Our starting design was a 76-residue minibinder, with two helices that lay across an archaeal transcriptional regulator of the ArsR family.

The target had this sequence: MKKLTVPVLDEKDKEFVETLVNVGLKRNVAKTLVYLANVDETISRDIELGADLRQPEVSIVMRELRDQGWVEEREIKKEGKGRPLKCYKLATSITDIISMLEERKKEEAAVHLENIQKLRNLSDKLK

And the binder began as this: SEELEALVAERLREIRERAGRMRRLLTRIFRRQRRNLRARGGSERDAREARRIYQRQMRETQQSLQAALVRIRARQ

The two are predicted to dock like this:
Amino acid sequence: MKKLTVPVLDEKDKEFVETLVNVGLKRNVAKTLVYLANVDETISRDIELGADLRQPEVSIVMRELRDQGWVEEREIKKEGKGRPLKCYKLATSITDIISMLEERKKEEAAVHLENIQKLRNLSDKLK
Amino acid sequence: SEELEALVAERLREIRERAGRMRRLLTRIFRRQRRNLRARGGSERDAREARRIYQRQMRETQQSLQAALVRIRARQ
Repeated sequence: MKKLTVPVLDEKDKEFVETLVNVGLKRNVAKTLVYLANVDETISRDIELGADLRQPEVSIVMRELRDQGWVEEREIKKEGKGRPLKCYKLATSITDIISMLEERKKEEAAVHLENIQKLRNLSDKLK
Repeated sequence: SEELEALVAERLREIRERAGRMRRLLTRIFRRQRRNLRARGGSERDAREARRIYQRQMRETQQSLQAALVRIRARQ
């Protein structure tokens, strides 16, 4: 049986959130990512509580995380009528996510440096 | 010149290596996701969605690689 918990983000978690924001992630995405790193599998209501988000914000963040490939979703069929319950989990380790961020930042930096060199070459054509 | 050709070759190698690392990360993540879905009783719909996301990200990585190769060659 899976342990159902709604952990409160501690001081290390808050520092992790701030660092992710400083790298360029939206604050709600960073909070949710760190919360997901502290649990095995969760549901939207627990994300609301654990990441301190409202339902519409959870919906937006979870779509973004799924589009990034950082979160997996599965449905659990409930007895009787009603919509299936959706469960969420990190698709991979936080270390892999950091590696993806690193590779993206390296590419962005390379493009910026290429553009700076292009400006230098263009300026040589100015009088 | 030989110096320019060596510089371009090194930049092309770097660009390809970055794309390769991203593709390996995406594949590792997809394989883990598939294992998790099987272990947790995920539906075929969930598995198809995971594959679609993976395939899209692989295409985006390839497109980024091609754009970078075009940029480097045009710079010559």

Every verdict on binding here came from a prediction about the interface, and the structures, too, were computed rather than measured.

On the binder's first helix, Met22, Leu25 and Ile29 gathered around the target's Met100, flanked by salt bridges from Arg21 to target Glu103 and from Arg28 to target Asp96. On the second helix, Arg56 and Gln57 hydrogen-bonded to the target's backbone, while Arg71 and Ile72 met its Glu114. Each candidate was made from the best design so far, which I'll call the template, and compared with it.

The first candidate changed glutamine 57 to glycine. The glutamine had hydrogen-bonded to the backbone of target Gln68. With glycine installed, the design was predicted to be an equivalent binder. Gly57 made no lasting contact, so that hydrogen bond appeared dispensable.

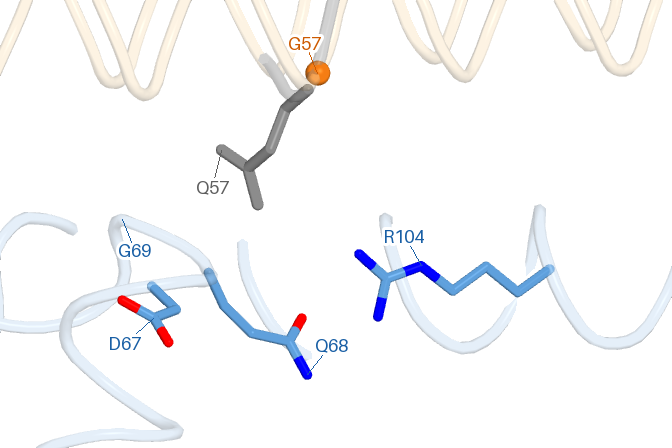
Glutamine 57 to glycine, with the old side chain in gray, the new residue in orange, and target Asp67, Gln68, Gly69 and Arg104 in blue. Here and below, any dashes link polar atoms that lie close in one sampled model; only those that persist from model to model count as bonds in the text.

Next, glutamine 57 to phenylalanine came with arginine 75 to glutamine. Gln57 had its backbone bond, while Arg75 had no steady partner. The model expected binding to fall. It could not place this binder reliably, and the comparison did not separate the two changes.

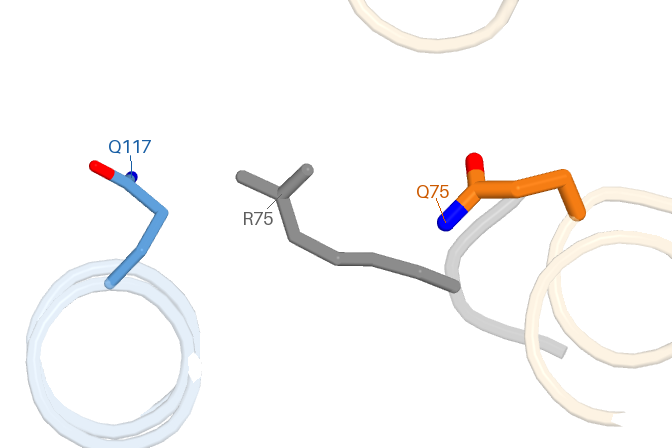
Arginine 75 to glutamine near target Gln117, with the variant laid onto the template's pose.

Isoleucine 53 to tyrosine replaced a residue that grazed target Arg66, Asp67 and Gly69. This variant was predicted to bind less avidly than the template. Its placement was uncertain, but a large aromatic ring may have been too much so close to the target's backbone.

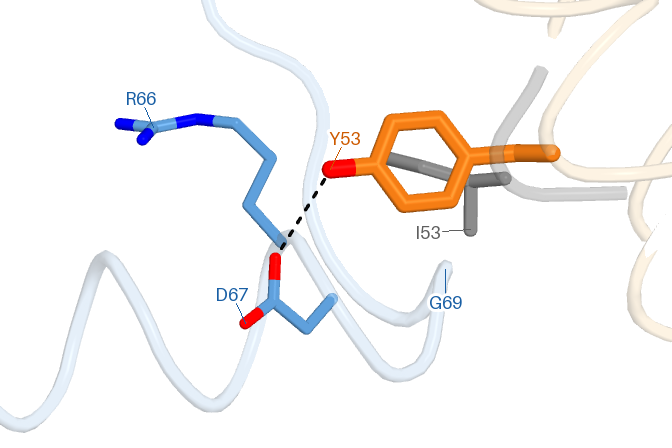
Isoleucine 53 to tyrosine beside target Arg66, Asp67 and Gly69.

Arginine 18 to glutamate was paired with leucine 37 to asparagine. Arg18 had rested against target Lys106, and Leu37 had skimmed the target strand from Glu72 to Arg74. Together they gave a predicted inferior binder, with no dependable pose. Glutamate might suit a neighbouring lysine, but that target helix also carried acids, and asparagine supports a helix less well than leucine. Either change could have been responsible.

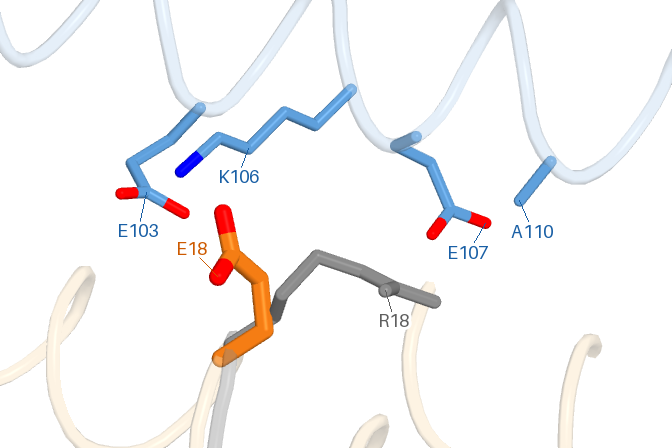
Arginine 18 to glutamate, overlaid on the template's pose, with target Glu103, Lys106, Glu107 and Ala110.

Aspartate 46 to asparagine removed the charge from a side chain lying against target Arg74. Binding was expected to drop, and the model settled on no clear arrangement. Lost attraction to the arginine was a tempting explanation, but there were no reliable contacts to support it.

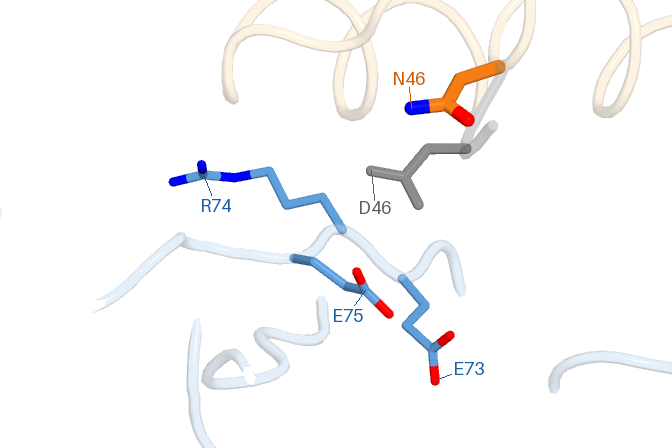
Aspartate 46 to asparagine, superposed on the template's pose, with target Glu73, Arg74 and Glu75.

Then came arginine 75 to leucine, near the binder's C-terminus, where the arginine had held on to nothing steadily. The variant was predicted to bind more avidly, and it became the template. Leu75 nestled against target Gln117 and Lys118, and its backbone hydrogen-bonded to Asn121. Binder Arg18 also gained contact with target Glu103. Glutamine and lysine have hydrocarbon stems beneath their polar tips, which probably suited leucine better than a positive side chain that Lys118 could repel.

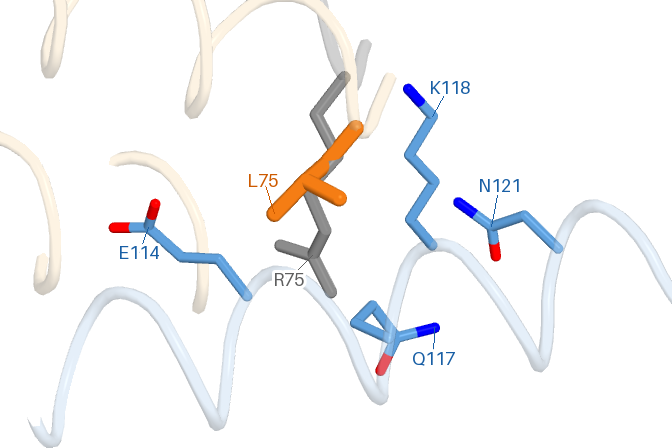
Arginine 75 to leucine among target Glu114, Gln117, Lys118 and Asn121.

Aspartate 46 to glutamine returned to the residue resting on target Arg74. With glutamine in place, the binder was modelled as equivalent, and the template stayed. Gln46 kept that contact and hydrogen-bonded to the backbone of target Glu73, while binder Arg18 lost touch with Glu103. A negative charge therefore seemed unnecessary at position 46.

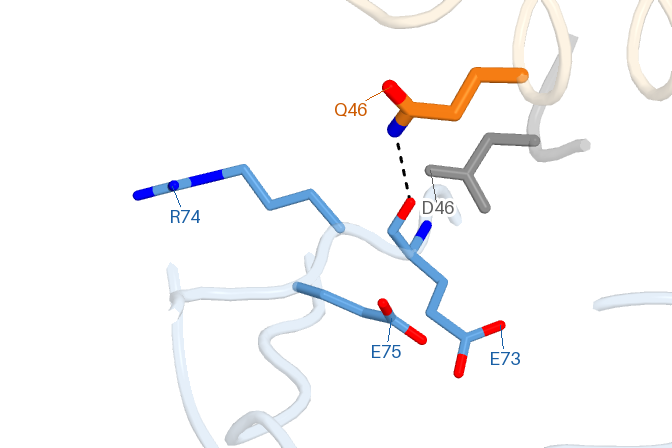
Aspartate 46 to glutamine beside target Glu73, Arg74 and Glu75.

Arginine 32 to asparagine shortened a side chain that, in this template, only brushed target Ala91, Thr92 and Ser93. The model expected binding to hold. Asn32 formed a hydrogen bond to Thr92, perhaps worth little more than a bond to water, and the change was not kept.

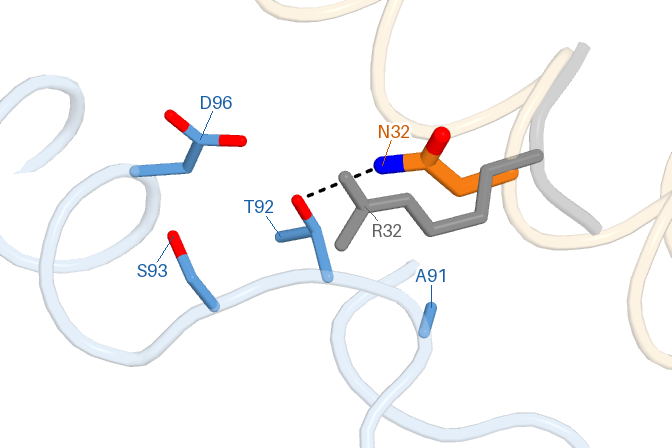
Arginine 32 to asparagine with target Ala91, Thr92, Ser93 and Asp96.

Isoleucine 15 to alanine trimmed a first-helix residue in faint contact with target Glu114. This variant was predicted to bind far more avidly, and it took over as the template. Ala15 had no steady contact with the target. The binder even lost salt bridges from Arg11 to target Glu114 and from Arg45 to target Glu75, along with Arg18's contact with Glu103, so the contacts did not explain the gain. Alanine favors helices, and its small size may have let the binder settle more comfortably.

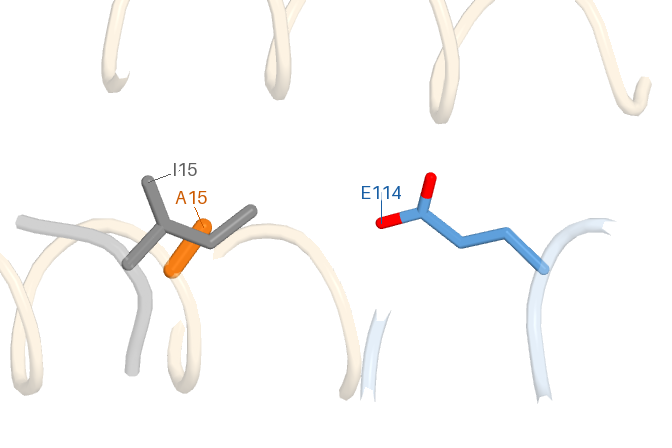
Isoleucine 15 to alanine near target Glu114.

Leucine 26 to tryptophan enlarged a residue that just reached target Met100. With tryptophan installed, the prediction was for a far inferior binder. No trustworthy pose emerged. I would infer that the double ring found too little room beside the central hydrophobic patch.

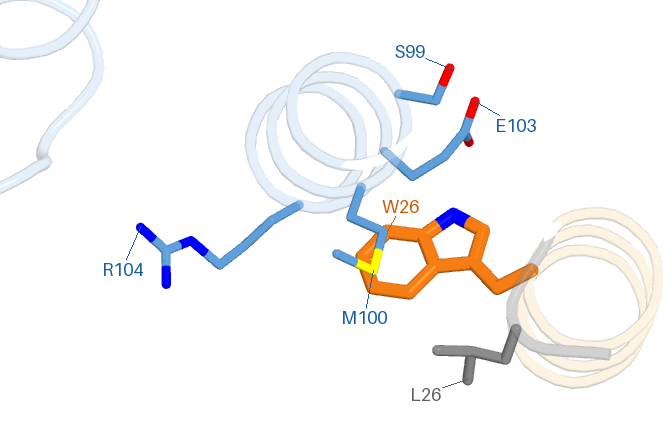
Leucine 26 to tryptophan with target Ser99, Met100, Glu103 and Arg104.

Leucine 75 to histidine replaced the residue lying on target Gln117 and Lys118 and bonded through its backbone to Asn121. Computed binding fell. His75 retained only Lys118, and binder Leu4 also lost contact with Gln117, although Arg71 gained a salt bridge to target Glu107. The flat, polar ring probably covered this surface less well than leucine.

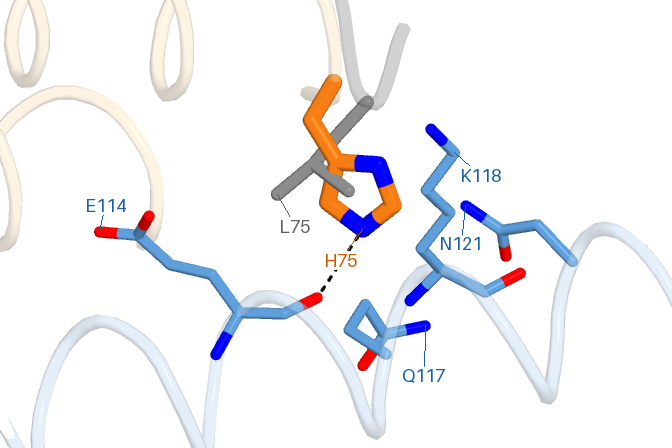
Leucine 75 to histidine among target Glu114, Gln117, Lys118 and Asn121.

Another candidate combined glutamine 33 to arginine with isoleucine 53 to valine. Gln33 had hydrogen-bonded to the backbone of target Gly69 and Ala91 and leaned on Ala91, while Ile53 sat against Gly69. The variant was expected to bind far less avidly than the template, and it could not be positioned with confidence. Arginine may have fitted poorly where the amide met those loops, or valine may have fallen short of Gly69. Neither was tried alone.

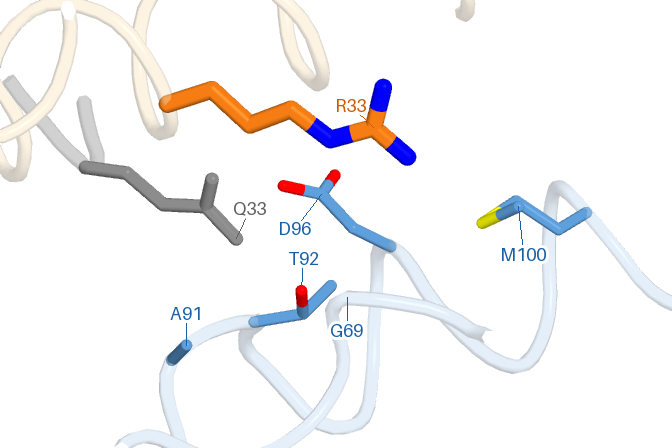
Glutamine 33 to arginine, laid onto the template's pose, with target Gly69, Ala91, Thr92, Asp96 and Met100.

Arginine 21 to threonine removed a side chain that lay along target Glu103 and formed a salt bridge with it, close to the positive Lys106. The result was a predicted equivalent binder, so arginine stayed. Thr21 still touched Glu103. Elsewhere, binder Asn36 met target Glu72 and Arg71 paired with target Glu107, while Arg32 lost a bridge to target Asp96. Giving up an attraction and a repulsion together may have evened out.

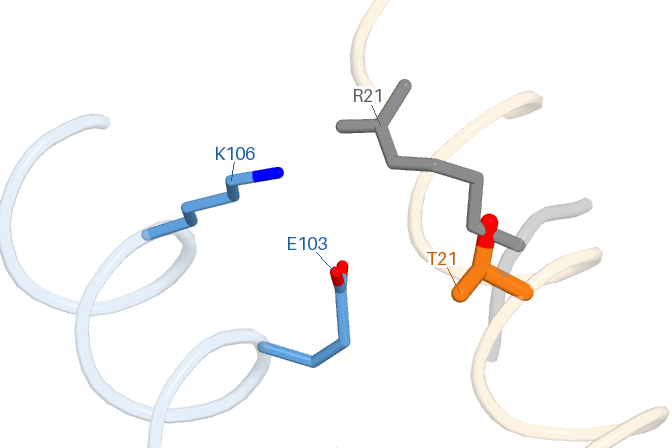
Arginine 21 to threonine beside target Glu103 and Lys106.

Arginine 28 to histidine arrived with arginine 56 to alanine. Arg28 had formed a salt bridge with target Asp96, and Arg56 a hydrogen bond with the backbone of target Asp67. The model expected binding to decline. His28 hydrogen-bonded to Asp96, and Ala56 had no steady partner. New contacts from binder Arg71 to target Glu107 and from Leu75 to target Glu114 apparently did not compensate, though the cost could not be assigned to either arginine alone.

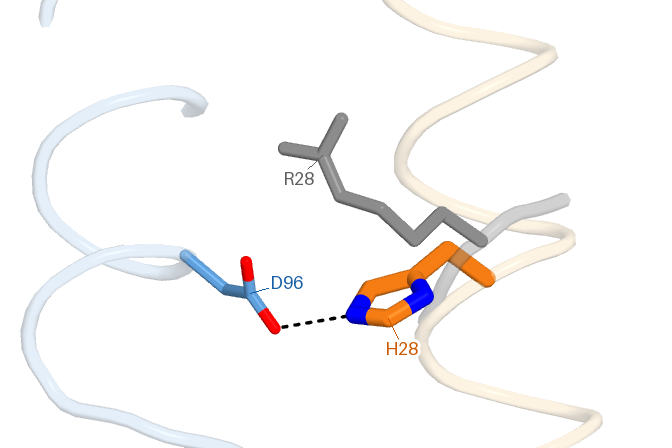
Arginine 28 to histidine next to target Asp96.

Leucine 25 to valine shortened a residue spanning target Asp96, Ser99 and Met100. The variant was predicted to bind about as well as the template, and was set aside. Val25 reached only Ser99, but binder Leu26 now pressed against Met100, which may have made up the difference.

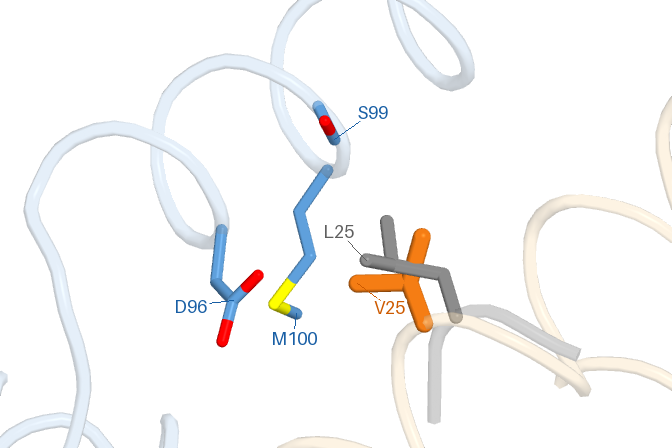
Leucine 25 to valine with target Asp96, Ser99 and Met100.

Isoleucine 72 to leucine reshaped a side chain resting on target Glu114. With leucine there, the binder came out equivalent in the model, and the template stood. Leu72 kept the same contact, although binder Arg32 lost its bridge to target Asp96. The exact branching seemed to matter little here.

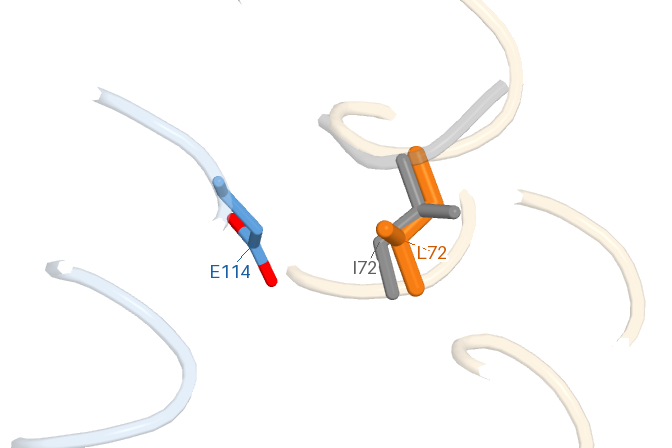
Isoleucine 72 to leucine beside target Glu114.

Glutamine 57 to phenylalanine then appeared by itself, again replacing the hydrogen bond to the backbone of target Gln68. Predicted binding fell sharply, and the model found no convincing placement. Since glycine had been tolerated on an earlier template, the ring's bulk was a likelier cause than the missing bond.

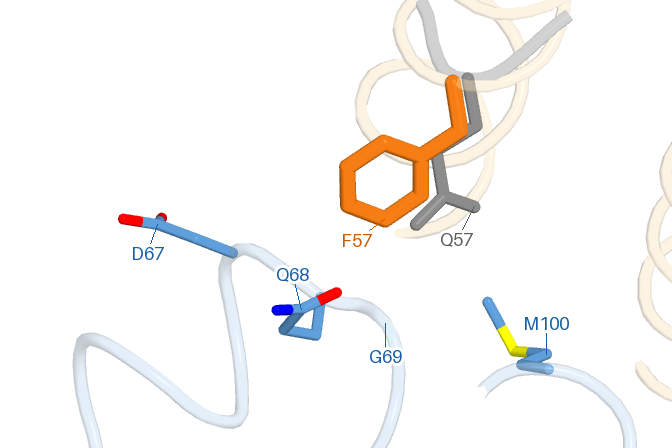
Glutamine 57 to phenylalanine, overlaid on the template's pose, with target Asp67, Gln68, Gly69 and Met100.

Arginine 32 to asparagine was next combined with aspartate 46 to serine. In this template, Arg32 formed a salt bridge with target Asp96, and Asp46 lightly touched target Glu73. The variant was expected to bind more avidly, and both changes were carried forward. Asn32 only grazed Asp96, and Ser46 only grazed Glu73, but binder Glu49 regained a salt bridge to target Arg66, suggesting a small shift in seating. Asn32 alone had been neutral on an older template, so the gain could have come from the serine, the pairing or the altered surroundings.

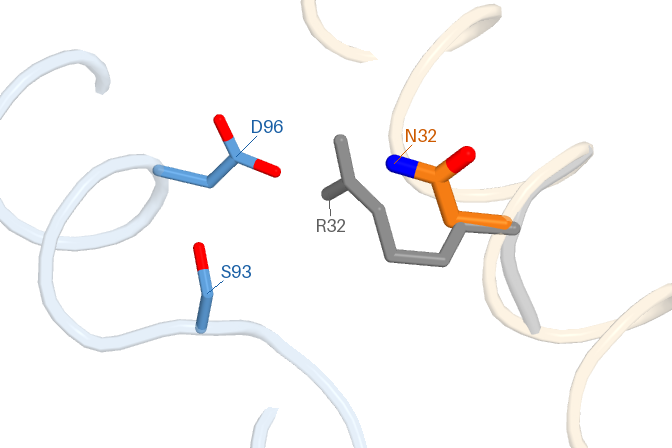
Arginine 32 to asparagine near target Ser93 and Asp96.

Leucine 25 to asparagine came with leucine 75 to histidine. Leu25 had covered target Asp96, Ser99 and Met100, while Leu75 engaged target Gln117, Lys118 and Asn121. With both installed, the design was predicted to be a far inferior binder. Asn25 made only glancing contacts, and His75 kept just the backbone bond to Asn121. Binder Met22 gained contact with target Met100, but Leu4 and Leu7 left target Gln117, and Gln33 lost its bond to the backbone of target Ala91. Histidine alone had cost less on the previous template, hinting that a polar residue at position 25 added to the damage.

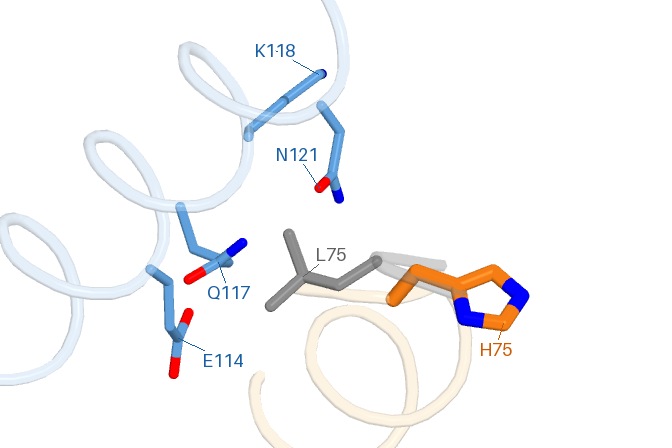
Leucine 75 to histidine with target Glu114, Gln117, Lys118 and Asn121.

The best design overall therefore carried arginine 75 to leucine, isoleucine 15 to alanine, arginine 32 to asparagine and aspartate 46 to serine. Its interface was modelled with confidence, and it was predicted to bind far better than the start.

Its sequence was: SEELEALVAERLREARERAGRMRRLLTRIFRNQRRNLRARGGSERSAREARRIYQRQMRETQQSLQAALVRIRALQ

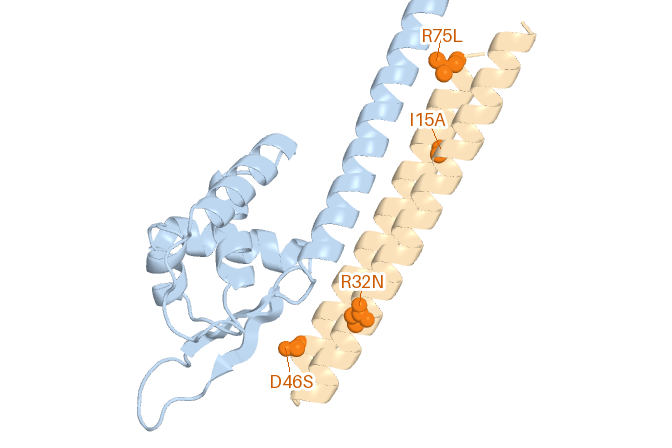
The whole final complex, with the target in pale blue, the binder in pale orange, and the side chains that differ from the start as orange spheres.

So what did this target want from a binder? The predictions favored aliphatic side chains of moderate size in two places. In the centre, binder Leu25 and Ile29 covered the surface around target Met100, and valine was tolerated at 25. Near the binder's termini, Leu75 lay against target Gln117 and Lys118, with Leu4 and Leu7 joining in on Gln117, and either isoleucine or leucine served at 72.

Around those patches, the favored design kept Gln33 and Arg56 bonded to the target's backbone, Ile53 against target Gly69, and Arg28 paired with target Asp96, though much of that evidence came from paired changes. The predictions preferred alanine to isoleucine at binder position 15, and the short polar pair of Asn32 and Ser46, while Arg21's salt bridge and Gln57's hydrogen bond proved expendable in the model. What they disfavored were polar replacements for the leucine at 75, and probably at 25, and bulky aromatic rings at 26, 53 and 57.